The target is an archaeal type II toxin-antitoxin system toxin of the RelE/ParE family.

Target sequence: MIYTLIFRENWDRYFSKMDRMTQERIWKKIMQLKNEGSYRGLRYGVNLCVVEVGQHRICFSVDEKQKTKKIYFIGDHKEYEKWYMSF

Starting nanobody, numbered sequentially along the chain: QVQLVESGGGLVQAGGSLRLSCAASGSLFSRYMTGWYRQAPGKQRELVAAILRTGIAGYADSVKGRFTISRDNAKNTVYLQMNSLKPGDTAVYYCNLNYSTPFGDKLYWGQGTQVTVSS

Backbone model:
């Protein structure tokens, strides 16, 4: 299965401030999201998935009908906790 | 409100090179995520390369080391330099721009440009 990647506004709020090597590692993982996969859910009742790259988390949704994955958030543990609390 | 025009495709021998261009209309090019996708007959469209506004690029494993994506925000253009082409690279290549908000997604595709790599 091949997915189109879509990027939500402000998805890169914290990502843009990371060093280049970290950005490249995370970007490589994002590129792999174009493929079919099995993912951990963010929490009960929320239609978002999470994958991890070291200390960073990528949060995204999957639309199986449109074959799209939408990237909402990338950040470290502290940034993730702050973003997660807004649900 | 954004139109994308791909160019640079054609017929080339294996081992050859092509450079694709995608010119975007509109003033907001630098806000969009941009990349190249390709679709071979009977296959699904797949992401080939994507590039951030800052120039950080990512590639599918099948093209890494052979293809280079770049962008020129002043010219509203994204490029794909394709070297060491193989028959398996034969496809229609599409550029894509996207930006998503709570009010909706802005997802733009070009018309596609055919790349044919002969043995």

All structures and outcomes here are computed rather than measured, with each effect reflecting how a model rates the predicted interface.

What happens when Y99 in the binder's CDR3, which rests against the target's loop residue E9, is replaced by a small serine, Y99->S?

Prediction: The variant is disfavored by the calculation, so the starting design remains the reference. S99 only grazes target F7, and although binder A50 gains contact with target W27, the lost ring against E9 probably matters more.

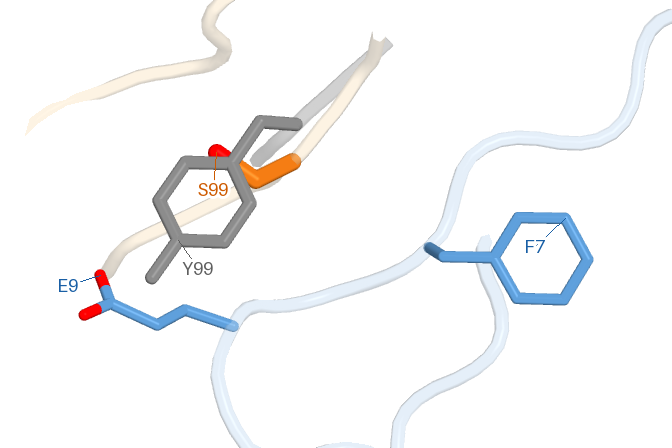
Y99->S beside target F7 and E9, with the old side chain in gray, the new one in orange and target residues in blue. These views use one predicted model apiece and draw its polar contacts as dashes; the description keeps to bonds found in a majority of the models.

How does Y99->F fare together with L107->R? The first removes a hydroxyl from the ring against target E9, and the second puts a charge on a CDR3 residue that brushes target T4 and I6.

Prediction: The calculation strongly disfavors the pair. The model cannot place this binder reliably, so there are no new contacts to read, and neither replacement can be singled out.

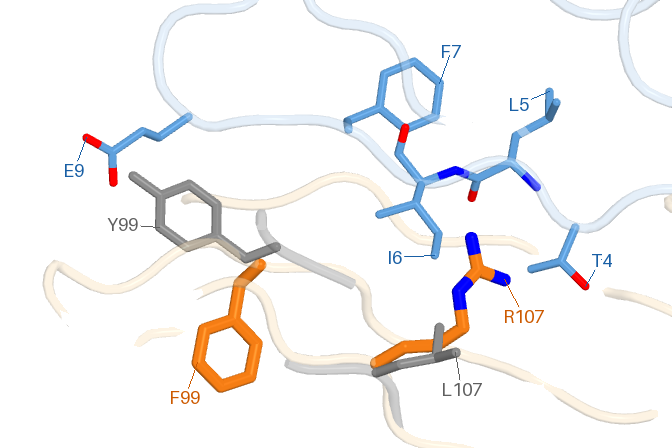
Y99->F and L107->R laid onto the earlier pose, with target T4, L5, I6, F7 and E9.

The binder's D105, also in CDR3, forms a salt bridge with K70 on a target strand. What does D105->G do?

Prediction: It is strongly disfavored, and the binding mode becomes uncertain. Glycine gives up the charge pairing and makes the backbone more flexible, either of which could unsettle CDR3.

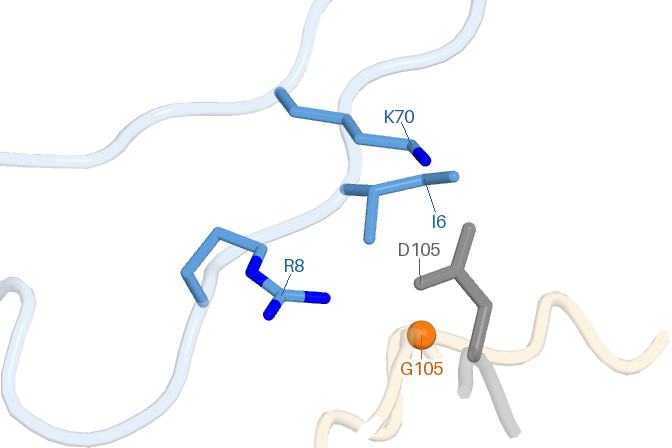
D105->G near target I6, R8 and K70.

What about larger rings in CDR3, with N98->H and Y99->W? The binder's N98 hydrogen-bonds to the backbone of target L5 and F7 and lies against I6, while its Y99 meets E9.

Prediction: This combination is heavily disfavored, with no dependable model of the complex. Crowding along the target strand is plausible, but the two effects cannot be separated.

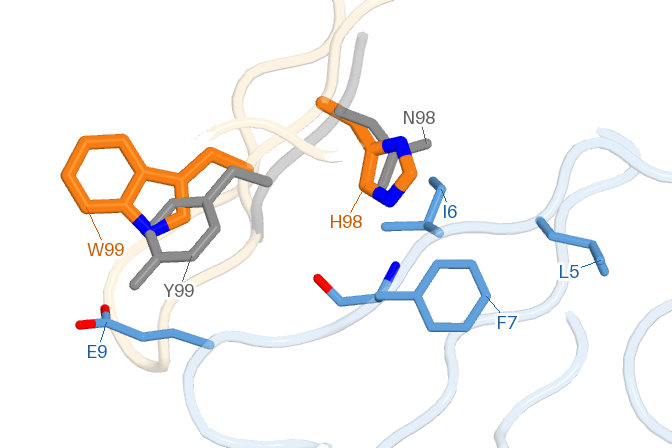
N98->H and Y99->W beside target L5, I6, F7 and E9.

Can an acid take the place of the binder's tyrosine against target E9, as in Y99->D?

Prediction: The calculation strongly disfavors it and settles on no clear arrangement. Aspartate loses the ring, as serine did, and also brings a negative charge near E9, which may explain its larger penalty.

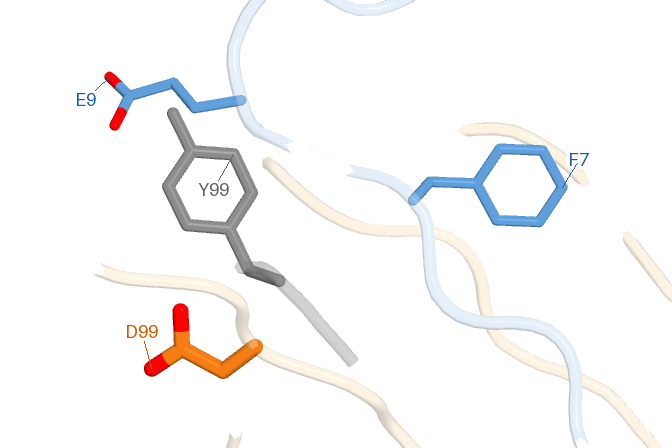
Y99->D near target F7 and E9.

A50 in the binder's CDR2 makes glancing contact with W27 and M31 on a target helix. How is the bulkier A50->V received?

Prediction: It is strongly disfavored, and the binder's position is left in doubt. Valine suits hydrophobic neighbors in principle, but its branched side chain may not fit this space.

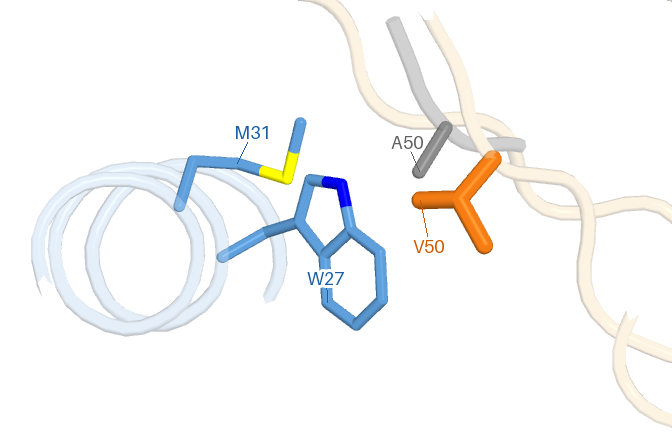
A50->V facing target W27 and M31.

What follows from combining L52->F with N98->M? The binder's L52, in CDR2, sits against target W11, F15 and W27, and its N98 hydrogen-bonds to the backbone of target L5 and F7.

Prediction: The pair is sharply disfavored by the calculation, which gives no trustworthy complex. Phenylalanine could crowd the aromatic patch, and methionine cannot reproduce the amide's hydrogen bonds, but their separate costs are unknown.

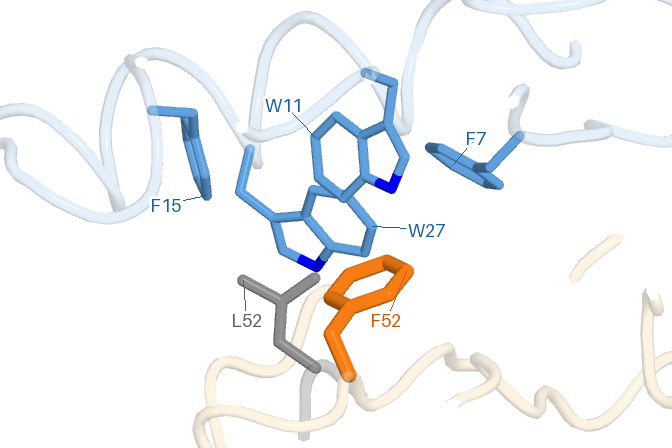
L52->F in the variant laid onto the earlier pose, with target F7, W11, F15 and W27.

The binder's T101 lies against target E9 in the middle of CDR3. What is the effect of T101->H?

Prediction: This replacement is strongly disfavored, leaving no reliable picture of the interface. An imidazole ring may be too large for this part of the loop.

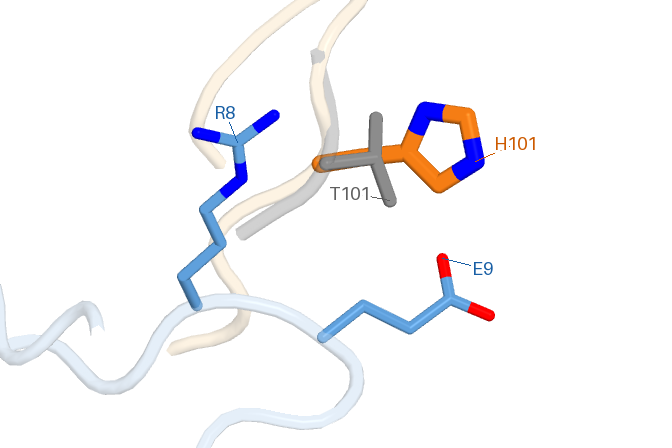
T101->H beside target R8 and E9.

G58 in the binder's CDR2 has no side chain and only skims target W27 and M31. What does G58->L change?

Prediction: The calculation favors it, and this variant becomes the reference. L58 nestles against target F15 and W27, while binder L47 and A50 gain contact with W27 and binder I56 with S16. Covering the aromatic patch apparently outweighs the loss of framework contacts from Y37 and Q44 to target I2, T4 and L5.

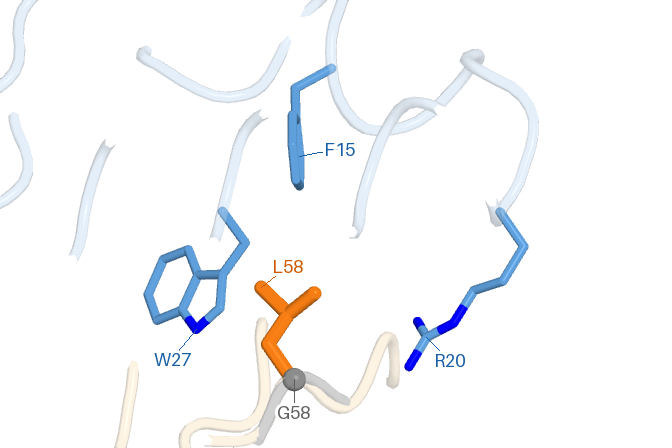
G58->L with target F15, R20 and W27, the old binder laid onto the new pose.

With L58 in place, how do its CDR2 neighbors respond to I56->T and Y59->W? I56 rests on target S16 and Q23, and Y59 lightly touches target R20, W27 and M31.

Prediction: Together they are strongly disfavored. T56 only brushes target R20 and Q23, W59 stays in faint contact with R20 and W27, and binder S100 loses its backbone hydrogen bond with target F7. Looser packing at position 56 could contribute, but neither replacement is tested alone.

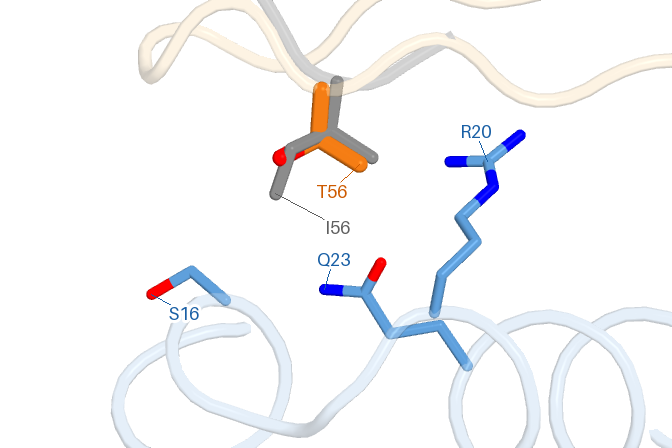
I56->T near target S16, R20 and Q23.

What if the binder's T101, against target E9, gives up a methyl group through T101->S?

Prediction: The calculation is essentially indifferent, and the reference stays. S101 keeps only light contact with target R8 and E9. Set beside the histidine result, this suggests that small size matters more here than close packing.

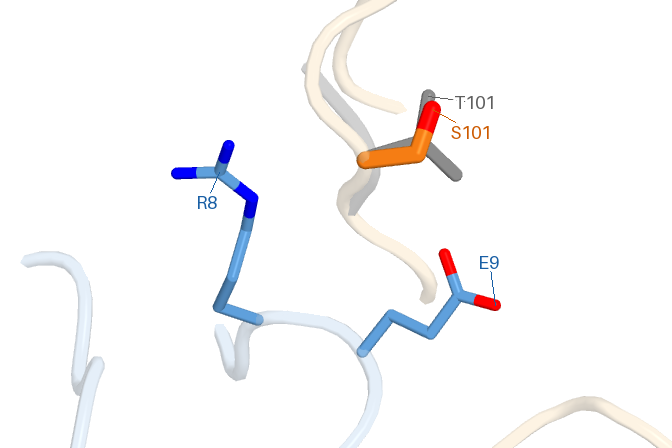
T101->S beside target R8 and E9.

Does the hydroxyl of binder Y59, a residue that grazes target R20, W27 and M31, make a difference when removed by Y59->F?

Prediction: The variant is neither favored nor disfavored, so tyrosine is kept. F59 still skims target R20 and W27, and the hydroxyl seems to contribute little.

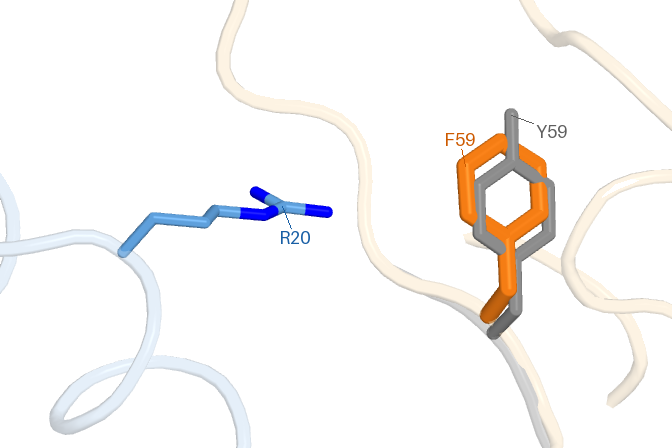
Y59->F near target R20.

How does N98->Q fare in combination with T101->S? In the reference, binder N98 hydrogen-bonds to the backbone of target L5 and F7, and binder T101 contacts target E9.

Prediction: The pair is favored by the calculation, and both replacements enter the reference. Q98 lies against target F7 without the old hydrogen bonds, and S101 has no lasting contact. Binder Y32 now meets target E9, and binder Y37 regains T4 and its hydrogen bond to the L5 backbone, though some contacts with W27 and Q23 are lost. Since T101->S alone was neutral, the longer glutamine probably helps reseat the binder, by itself or together with serine.

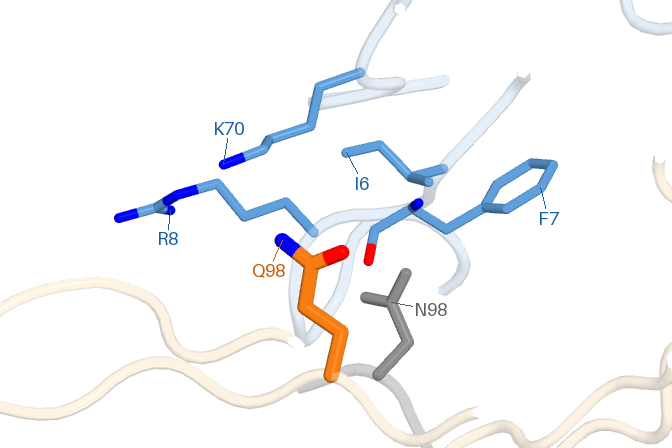
N98->Q with target I6, F7, R8 and K70, the old binder laid onto the new pose.

What comes of R31->F with L52->M? The binder's R31, in CDR1, has no consistent contact with the target, whereas its L52 now lies against target W11, D12 and F15.

Prediction: The calculation strongly disfavors this variant. M52 keeps the same partners and F31 stays off the interface, but the binder shifts. It gains a salt bridge from D61 to target K28, among other contacts, while its Y37 and Q44 lose their hold on target T4 and L5. The cause could lie with either replacement.

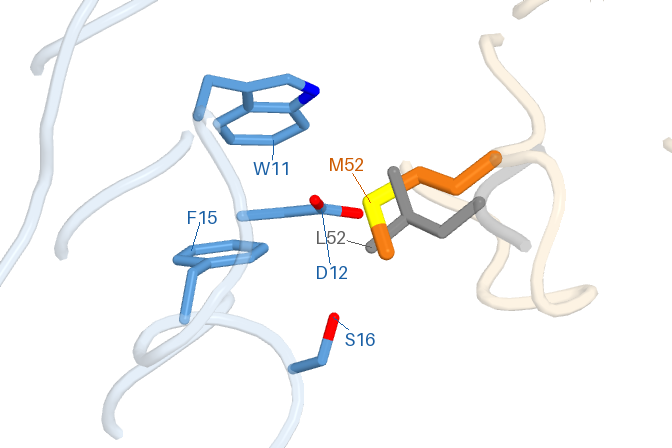
L52->M beside target W11, D12, F15 and S16.

The binder's L58 covers target F15 and W27. What does an aromatic ring do there, with L58->F?

Prediction: The result is about level with the reference, which keeps leucine. F58 also reaches target R20, Q23 and E24, but the binder moves, and its Y32, M33 and Y37 lose contact with target E9, W11 and T4, respectively. The gains and losses appear to cancel.

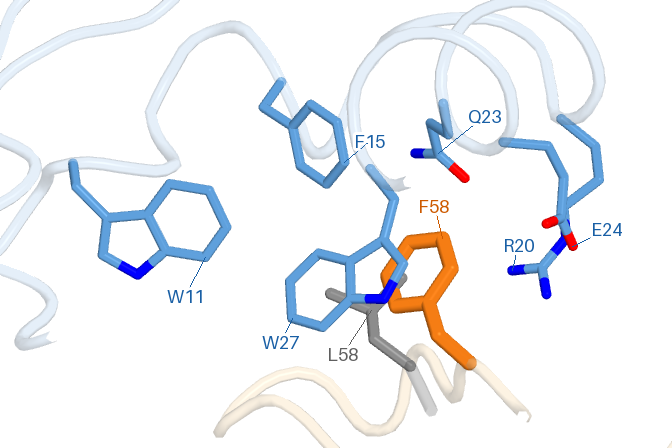
L58->F among target W11, F15, R20, Q23, E24 and W27.

M33 in the binder's CDR1 sits against the rings of target F7 and W11. How does M33->E play out?

Prediction: It is heavily disfavored. E33 forms a hydrogen bond with target W11 but lies close to the like-charged D12, and binder Y32 and Y37 lose their contacts with target E9, T4 and L5. The new polar contacts probably cannot repay the repulsion and the lost hydrophobic packing.

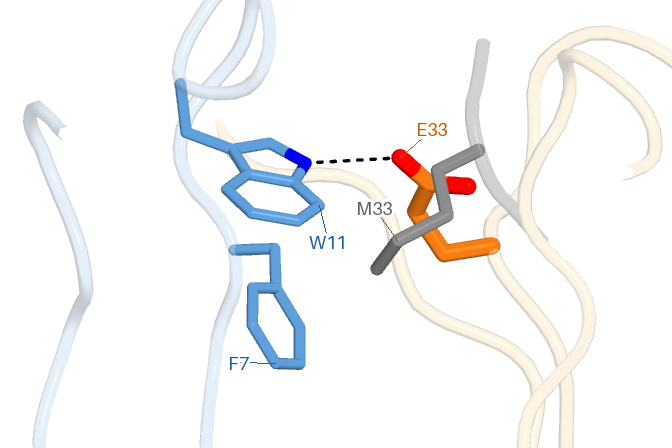
M33->E beside target F7 and W11.

And what of L52->D, at the binder position that contacts target W11, D12 and F15?

Prediction: The calculation strongly disfavors this too. D52 gives up the packing and sits near the negative charge of target D12. CDR3 picks up contacts with target L5, R8 and E9, but binder Y37 and Q44 let go of T4. As at position 33, an acid seems ill suited to aromatic rings bordered by another acid.

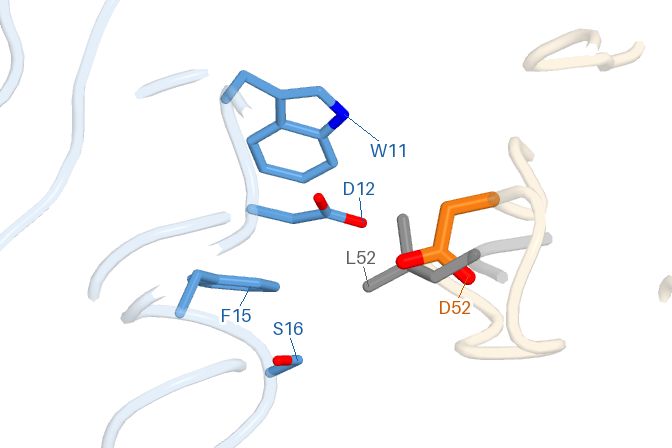
L52->D near target W11, D12, F15 and S16.

L28 in the binder's CDR1 makes no regular contact with the target. What does L28->S bring?

Prediction: It is favored by the calculation and joins the reference. S28 also stays clear of the target, so the contacts do not explain the gain. An indirect effect on the shape of CDR1 is possible.

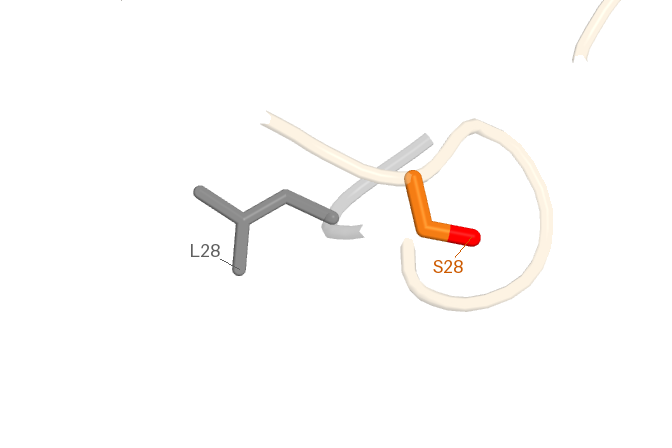
L28->S, with no target residue close enough to be drawn.

The best design overall carries L28->S, G58->L, N98->Q and T101->S. The calculation favors it strongly over the starting design and models its interface with confidence.

Final sequence: QVQLVESGGGLVQAGGSLRLSCAASGSSFSRYMTGWYRQAPGKQRELVAAILRTGIALYADSVKGRFTISRDNAKNTVYLQMNSLKPGDTAVYYCNLQYSSPFGDKLYWGQGTQVTVSS

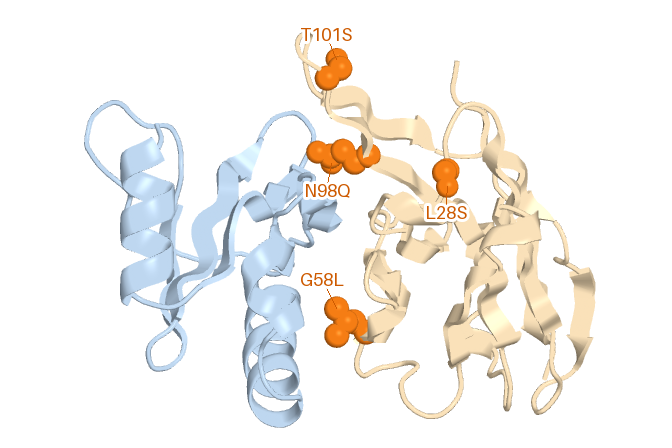
The whole final complex, with the target in pale blue, the binder in pale orange and the side chains that differ from the start as orange spheres.

For this target, the predictions favor hydrophobic cover over the aromatic patch formed by F7, W11, F15 and W27. The binder supplies it with M33, L47, L52 and a large nonpolar residue at position 58, where leucine and phenylalanine do about equally well.

They also favor polar contacts around that patch. In the final model, the binder's framework residues Y37, Q44 and R45 hydrogen-bond to the target strand at T4 and L5, and the backbone of binder A57 and Y59 bonds to target R20 and W27. In CDR3, the preferred pattern is an acidic D105 paired with target R8 and K70, tyrosine at 99, and glutamine at 98 alongside a small residue at 101. Away from the interface, serine is preferred to leucine at binder position 28.

The predictions argue against acids at binder positions 33 and 52, near target D12, and at 99, near target E9. They also argue against extra bulk at positions 50 and 101 and against removing the D105 side chain.